Editing a minibinder against a viral tail protein

The target is a tail protein from a viral metagenome, possibly a single domain of it: MGTEKGTITMAYKARLGPGSISSLGEGGAVVGMVRVSQLAVTLSGSYSTSGSAVRAHLFTSTDNSSWDSDPFYSFDNAIGTPPILKQKTKPVDTSPMFLKAKLENLAKGVAIINAKAVATVQRQY

The starting binder is: SEYDLERIARTGSPDDFSASELRDLIRALRRQIGPEEYRRVMRELAFVIAEAAGFDVRDEKELGRALAKLSKDDIAAVAAFLLQVLREILSQ

The predicted pose of the binder on its target:
């Protein structure tokens, strides 16, 4: 009996084009929620010149096959202007059975470099 | 060629590239896209190299030398970036 923590990359794109949104789960893995007591998602990326924000959209599933039409939860990281790599972390409700992420570049004129969402997962055994 | 680029976009893995193959891919991208778009991609690439390895690539002549200095993980990072550029261009 005990507590374990780990991380799961939920989505990743080396380059997320201007105004683009990634495919669900692109570059990442599904987060299975069995025995999950706490969950946080860290959203990061960089712009090579002035931009705006990266958005994470979290979608749920009961069976890892059929997924929500609309996001369960979304949040922004206003990463803005280089050279600073910014991360933003949000706690996420653990009621869902499975989670996947999409990434959206809110800037219409500049790509995001290394757009990523990472889950930090605490499980109770 | 465009055939080679489409195969690379479809099947390429970041872990399978050498520094010389990245230079070849960059040259092929230059031929595929207009000069303004190429300039934008090169600015982004310079940013990727600076973030990954700390190298300051000031002009294209220095690019080959900079790529040759990258670790295997950093080469894979540049490859992942270039593959996404390539896939975007070919999907237009």
């Amino acid at each position: 009996m005990g507590t374990e923590k780990g991380t799961i990359t939920m989505a990743y794109k080396a380059r997320l084009g201007p105004g683009s949104i990634s495919s669900l789960g692109e570059g990442g893995a599904v987060v299975g929620m069995v025995r999950v007591s706490q969950l946080a998602v860290t959203l990061s990326g960089s712009y090579s010149t002035s931009g705006s924000a990266v958005r994470a959209h979290l979608f749920t599933s009961t069976d890892n096959s059929s997924w929500d039409s609309d996001p369960f939860y979304s949040f922004d990281n206003a990463i803005g202007t280089p050279p600073i790599l910014k991360q933003k972390t949000k706690p996420v409700d653990t009621s869902p059975m499975f989670l996947k992420a999409k990434l959206e570049n809110l800037a219409k004129g500049v790509a995001i470099i290394n757009a990523k969402a990472v889950a930090t997962v605490q499980r109770q055994y | 060629s465009e055939y080679d680029l489409e195969r690379i976009a479809r099947t390429g893995s970041p872990d399978d590239f050498s520094a010389s193959e990245l230079r070849d891919l960059i040259r092929a991208l230059r031929r595929q896209i207009g000069p303004e778009e190429y300039r934008r991609v090169m600015r982004e690439l310079a940013f990727v190299i600076a973030e990954a390895a700390g190298f300051d690539v000031r002009d294209e002549k220095e690019l080959g030398r900079a790529l040759a200095k990258l670790s295997k993980d950093d080469i894979a990072a540049v490859a992942a970036f270039l593959l996404q550029v390539l896939r975007e261009i070919l999907s237009q």

All structures and effects on binding described here come from computational prediction, not from laboratory measurement.

The first variant is E44D+Q84F+V85Q, with the starting binder as the template. The binder's Glu44, on helix 3, forms a salt bridge with target Arg15. Its Gln84 and Val85, on helix 5, lie against that same loop arginine, and Gln84 also hydrogen bonds to Lys13 on a target strand. In the prediction, these edits seem to diminish affinity sharply. The variant cannot be placed reliably on the target, so its contacts are unknown. Aspartate may be too short for the bridge, and phenylalanine cannot keep the hydrogen bond.

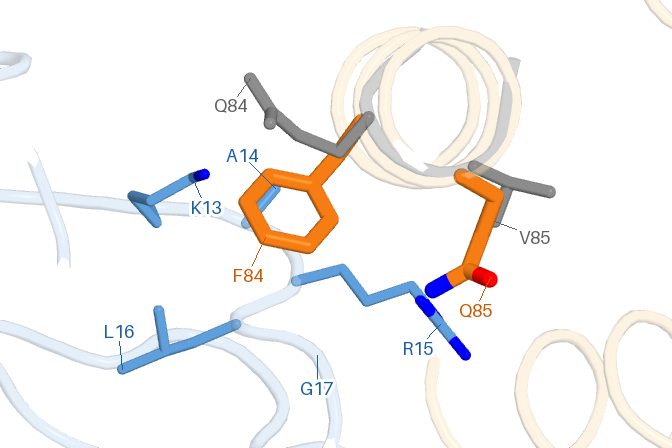
Q84F+V85Q laid onto the template's pose near target Lys13 and Arg15, with old side chains gray, new ones orange and target residues blue. These views use one predicted model apiece and draw its polar contacts as dashes; the description keeps to bonds found in a majority of the models.

Next is F47V+E51L, both on helix 3. The binder's Phe47 rests on target Ser46, Tyr47, Ser48, Pro82 and Ile113, while its Glu51 hydrogen bonds to target Ser46. Incorporating the pair is predicted to reduce affinity. The binding mode becomes uncertain. Valine probably covers less of this patch than a broad ring does, though the lost hydrogen bond cannot be weighed separately here.

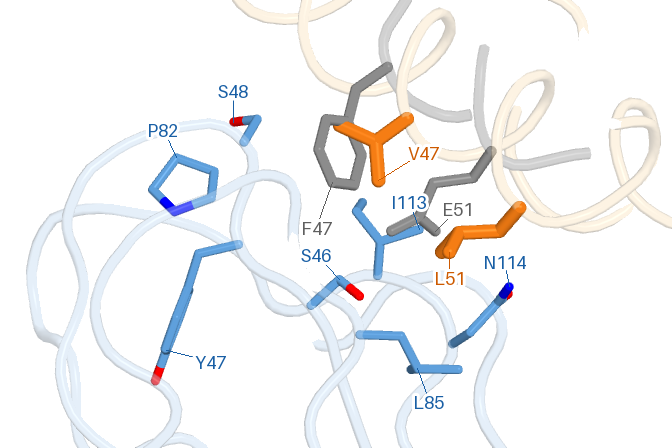
F47V+E51L beside target Ser46, Tyr47, Ser48 and Ile113.

E44G+F47L+E88N changes the same ring along with binder Glu44 and Glu88, which bridge to target Arg15 from different helices. What this does, basically, is reduce predicted binding by a wide margin. No dependable pose emerges. Neither glycine nor asparagine is charged, so the arginine plausibly loses its acidic partners.

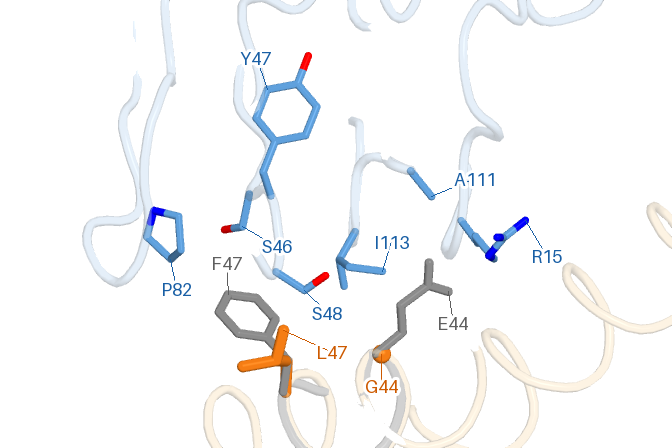
F47L+E44G laid onto the template's pose near target Arg15, Tyr47 and Ile113.

F47L+V85A shrinks the binder's ring over target Ser46 to Ser48 and its valine against target Arg15. As a result, predicted affinity is lost. The placement is again unclear. Both new residues remain nonpolar, which suggests that size and shape matter as well as hydrophobicity.

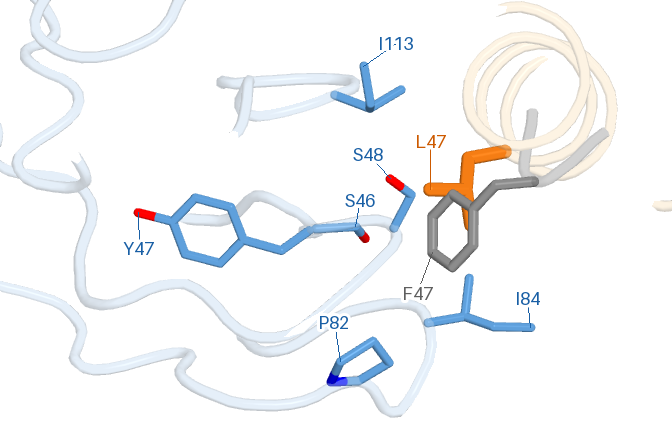
F47L beside target Ser46, Tyr47, Ser48 and Ile113.

F81M+Q84E alters helix 5, where binder Phe81 sits against target Arg15 and Ile113, and Gln84 hydrogen bonds to target Lys13. The pair seems to diminish modelled affinity greatly. There is no trustworthy structure to inspect. Glutamate ought to suit a neighboring lysine, so the likelier cost is trading a flat, rigid ring for flexible methionine.

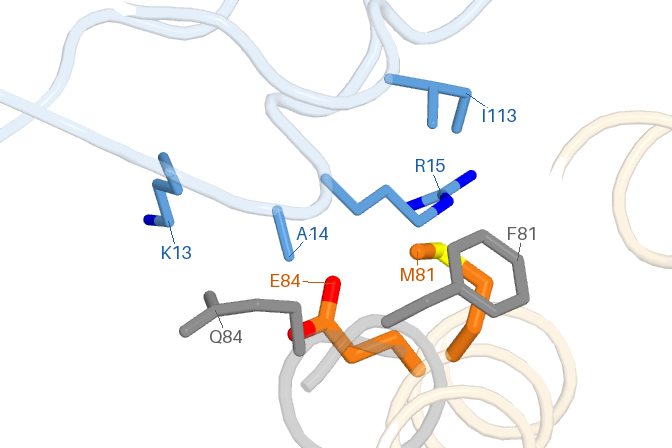
F81M+Q84E near target Lys13, Arg15 and Ile113.

E44D+F47H+F81W edits the binder's Glu44 bridge to target Arg15 and both phenylalanines that meet target Ile113. Incorporating these edits is expected to reduce affinity severely. The model does not settle on a complex. Histidine is more polar than phenylalanine and tryptophan is bulkier, so just any ring may not do, although the shortened acid could also be responsible.

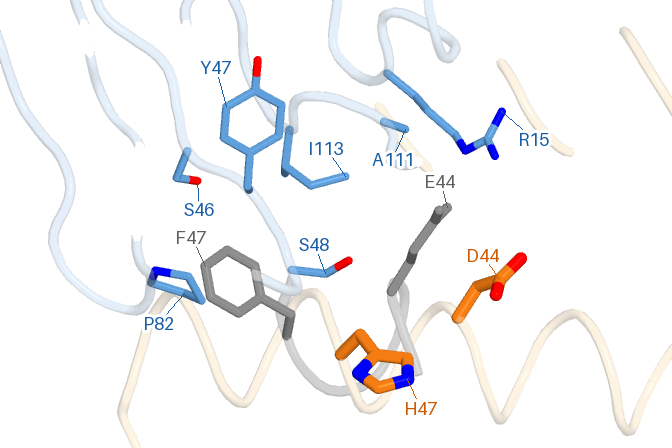
F47H+E44D near target Arg15, Tyr47 and Ile113.

E44L+F81L puts leucine in place of the binder acid and ring that both touch target Arg15. What it does, basically, is cut computed binding steeply. Its position on the target is unresolved. An arginine can pair with an acid and lie against an aromatic face, and leucine offers neither.

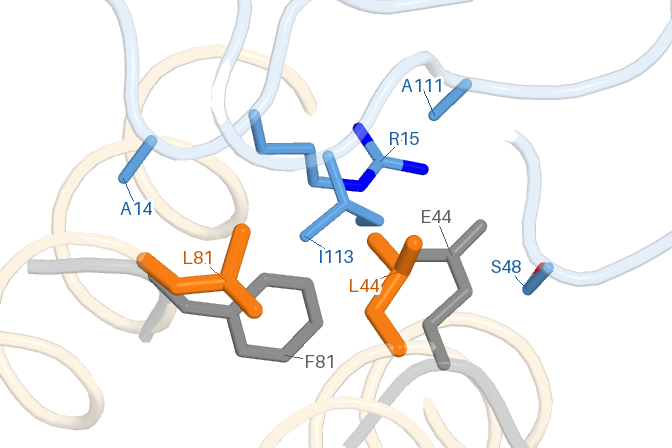
F81L+E44L laid onto the template's pose near target Arg15 and Ile113.

E44Y+F81L+Q84M changes those same positions plus binder Gln84, the hydrogen-bond partner of target Lys13. As a result, much predicted affinity is lost. The docking is too uncertain to read. Presumably these more hydrophobic replacements at 44 and 84 serve the target's positive charges poorly, and the ring at 81 is missing too.

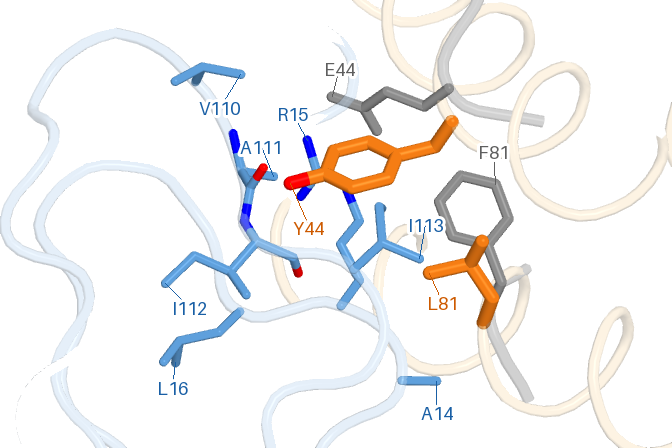
E44Y+F81L laid onto the template's pose near target Arg15 and Ile113.

F47N+F81Y+E88D edits both binder rings on target Ile113 and the Glu88 bridge to target Arg15. This combination seems to diminish predicted affinity drastically. No reliable contacts can be assigned. Tyrosine keeps a ring and aspartate keeps a charge, so suspicion falls mainly on small, polar asparagine at a packing position.

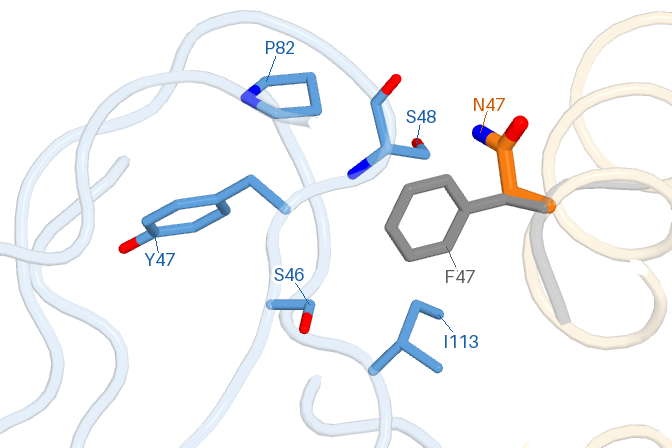
F47N laid onto the template's pose beside target Ser46, Tyr47, Ser48 and Ile113.

E44K+E51R+Q84R replaces the binder's polar partners of target Arg15, Ser46 and Lys13, respectively. Incorporating it is predicted to reduce affinity heavily. The binder finds no well-defined seat. Added positive charge facing a lysine and an arginine makes repulsion a natural explanation.

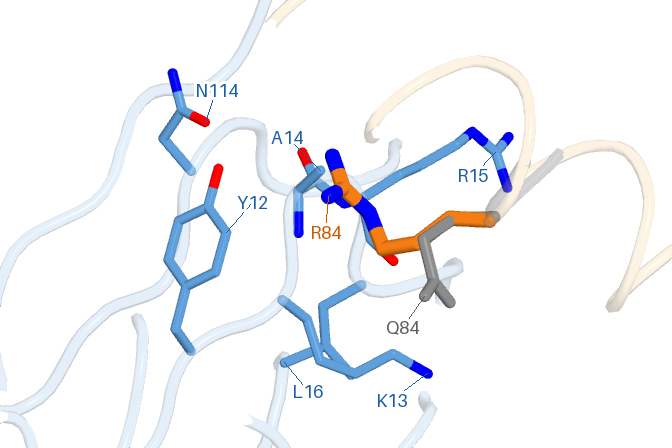
Q84R laid onto the template's pose near target Lys13 and Arg15.

E44N+A80F changes the Glu44 bridge to target Arg15 and binder Ala80, which only grazes target Ala14 from helix 5. What this does, basically, is lower expected binding a great deal. The geometry is left in doubt. Asparagine gives up the charge, and phenylalanine may crowd the target loop.

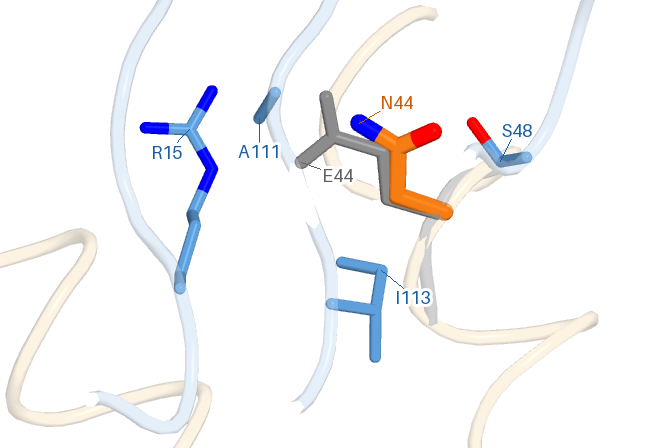
E44N laid onto the template's pose near target Arg15 and Ile113.

E44M+E51I+E88N replaces the binder glutamates bridging to target Arg15 and the one bonded to target Ser46. As a result, a large share of modelled affinity is lost. No convincing complex forms in the prediction. Neutralizing both sides of the arginine is a likely cause, as with E44G+F47L+E88N.

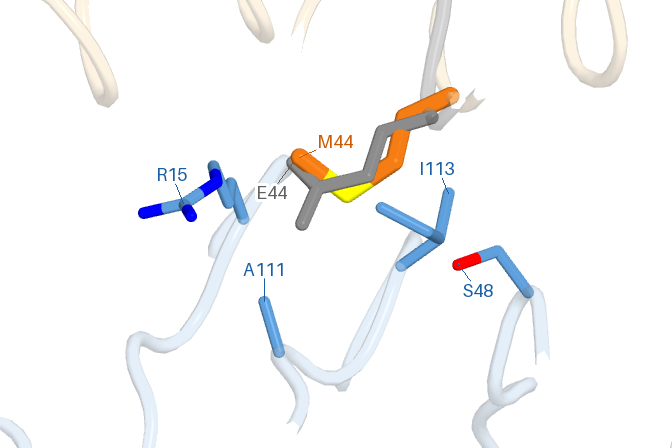
E44M laid onto the template's pose near target Arg15 and Ile113.

E44W+Q84R+E88K edits those bridging glutamates along with binder Gln84, beside target Lys13 and Arg15. It seems to diminish computed affinity dramatically. The pose cannot be trusted, but positive groups would now face the basic patch, probably turning attraction into repulsion. The starting binder remains the template.

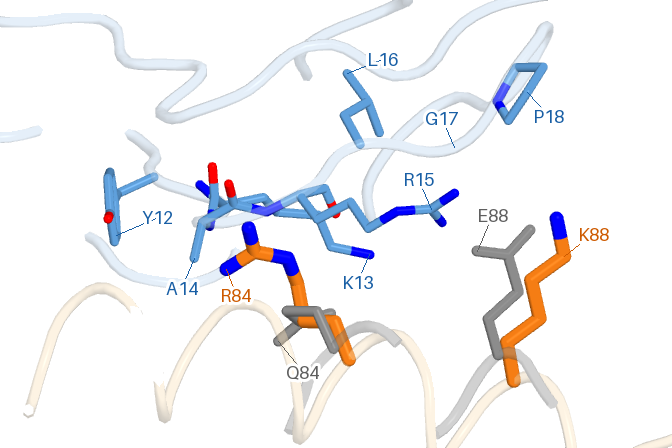
Q84R+E88K laid onto the template's pose near target Lys13 and Arg15.

E51L+D56V+F81Y changes binder Glu51, bonded to target Ser46, and Phe81, against target Arg15 and Ile113. Asp56 lies in a binder loop with no lasting target contact. Incorporating these edits is predicted to boost affinity, and the variant becomes the template. Leu51 now packs against target Ile113, Tyr81 keeps the old ring's partners, and Val56 makes no consistent contact. Binder Val85 loses touch with target Arg15. Extra nonpolar cover on the isoleucine may help, though no edit can be credited alone. E51L and F81Y each appeared earlier in a weaker-predicted variant that also changed Phe47, which points toward that ring as the problem there.

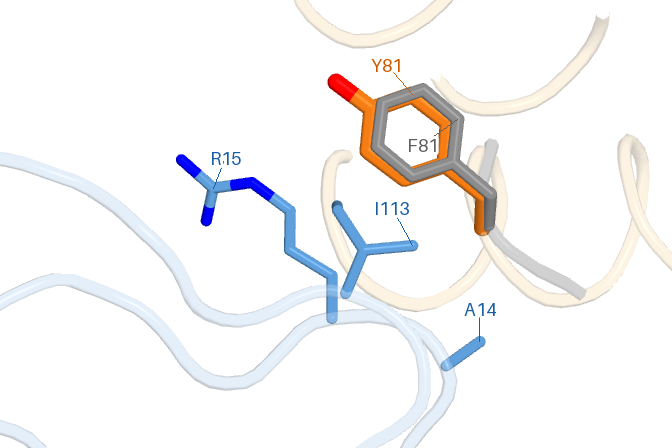
F81Y beside target Ala14, Arg15 and Ile113.

D74Q+Q84E edits helix 5 of this new template. Binder Asp74 has no regular target partner, while Gln84 hydrogen bonds to target Lys13 and lies against Arg15. What the pair does, basically, is boost predicted binding, and both edits are carried forward. Glu84 forms a salt bridge with the lysine and still rests on the arginine, while Gln74 has no regular partner either. The bridge plausibly outweighs the new acid's closeness to the like-charged target Glu26, although D74Q may contribute. This also supports suspecting methionine in F81M+Q84E.

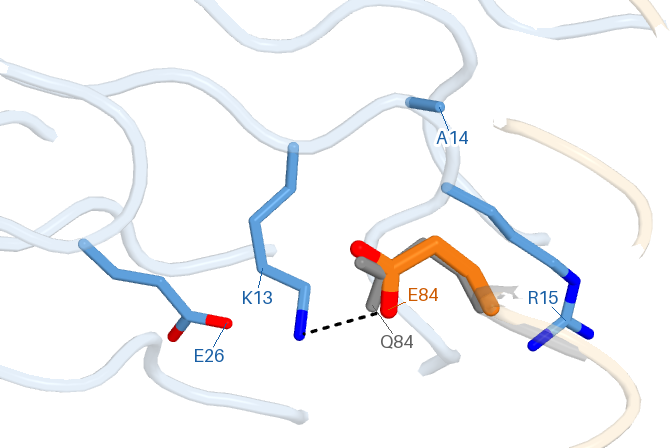
Q84E near target Lys13, Arg15 and Glu26.

F47V+L70M+E84D comes next. In the template, binder Phe47 covers target Ser46, Tyr47, Ser48 and Ile113, Glu84 bridges to target Lys13, and Leu70 sits in a loop without steady target contact. As a result of these edits, much predicted affinity is lost, and the template stays. Val47 reaches only target Ser48 and Ile113, and binder Leu51 leaves that isoleucine. Asp84 keeps the bridge and adds hydrogen bonds to the backbone of target Ala14 and Arg15, while Met70 gains no partner. Binder Arg43 now packs on target Ser48, and Glu44 on target Arg15 and Ile113. These additions apparently cannot make up for the uncovered patch.

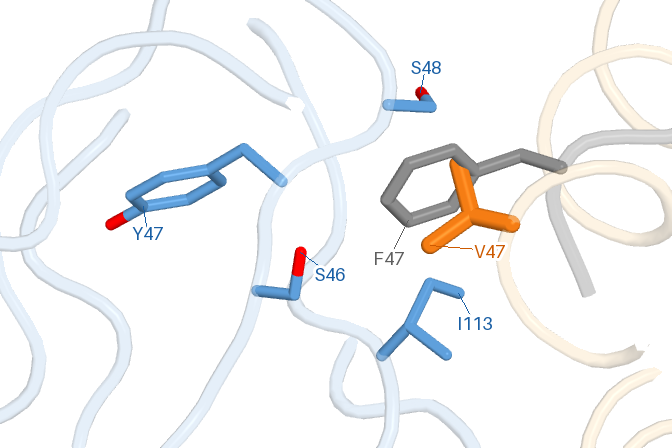
F47V beside target Ser46, Tyr47, Ser48 and Ile113.

R40E+E84D changes binder Arg40, on helix 3 and close to the like-charged target Arg15, and Glu84, which bridges to target Lys13 near Glu26. The pair seems to enhance predicted affinity and becomes the template. Glu40 only brushes the arginine, so any benefit probably comes from relieving repulsion. The shorter Asp84 keeps the bridge, hydrogen bonds to the backbone of target Ala14 and Arg15, and no longer sits close to target Glu26. Either edit may be responsible. Binder Leu51 again leaves target Ile113, so that contact looks dispensable, and F47V becomes the main suspect in the previous variant.

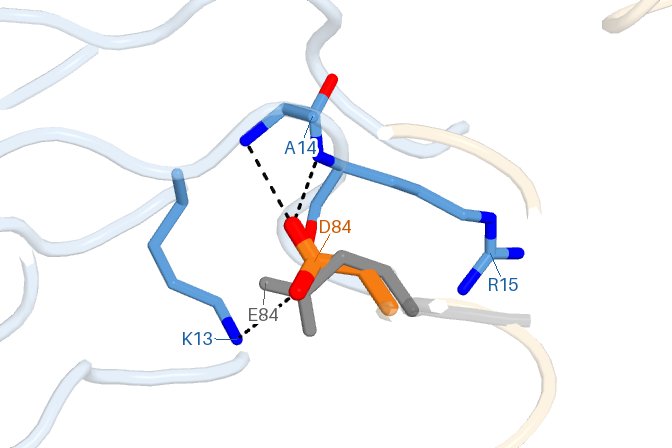
E84D beside target Lys13, Ala14 and Arg15.

F47M+Y81G replaces the binder ring over target Ser46 to Ser48 and the one against target Arg15, both of which touch target Ile113. Incorporating it is expected to reduce affinity profoundly, and it is not kept. The binding mode becomes unclear. Methionine lacks a flat face, and glycine removes the side chain and may loosen helix 5.

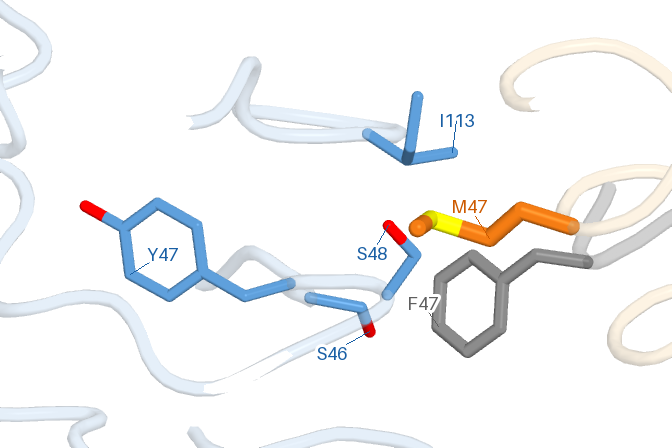
F47M laid onto the template's pose beside target Ser46, Tyr47, Ser48 and Ile113.

The best design carries R40E+E51L+D56V+D74Q+F81Y+Q84D. It has a confidently modelled interface and is predicted to bind far better than the start: SEYDLERIARTGSPDDFSASELRDLIRALRRQIGPEEYREVMRELAFVIALAAGFVVRDEKELGRALAKLSKDQIAAVAAYLLDVLREILSQ

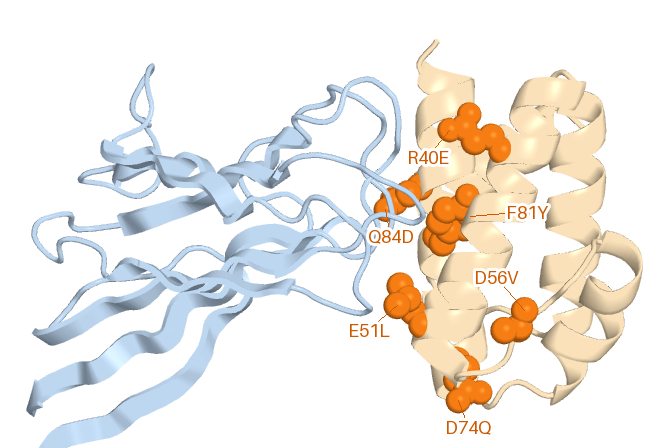
The final complex, with the target pale blue, the binder pale orange and side chains that differ from the start as orange spheres.

The predictions favor a binder that surrounds target Lys13 and Arg15 with acids and covers target Ile113 with nonpolar side chains. Glutamates at binder positions 44 and 88 bridge to the arginine, and every variant that changed either fared worse, even with aspartate. Position 84 favors an acid for the lysine, with aspartate also reaching the target backbone. Position 47 favors phenylalanine across target Ser46 to Ser48 and Ile113, and position 81 favors phenylalanine or tyrosine against target Arg15 and Ile113. Binder Val48 adds packing on the isoleucine and Arg43 hydrogen bonds to target Ser48, though neither was edited. The hydrogen bond from position 51 appears expendable.

Since edits always came in groups, these preferences are inferred from recurring patterns. They argue against positive charge facing the target's basic patch, against neutralizing or shortening Glu44 and Glu88, and against replacing the rings at 47 and 81 with smaller, more flexible or much more polar side chains.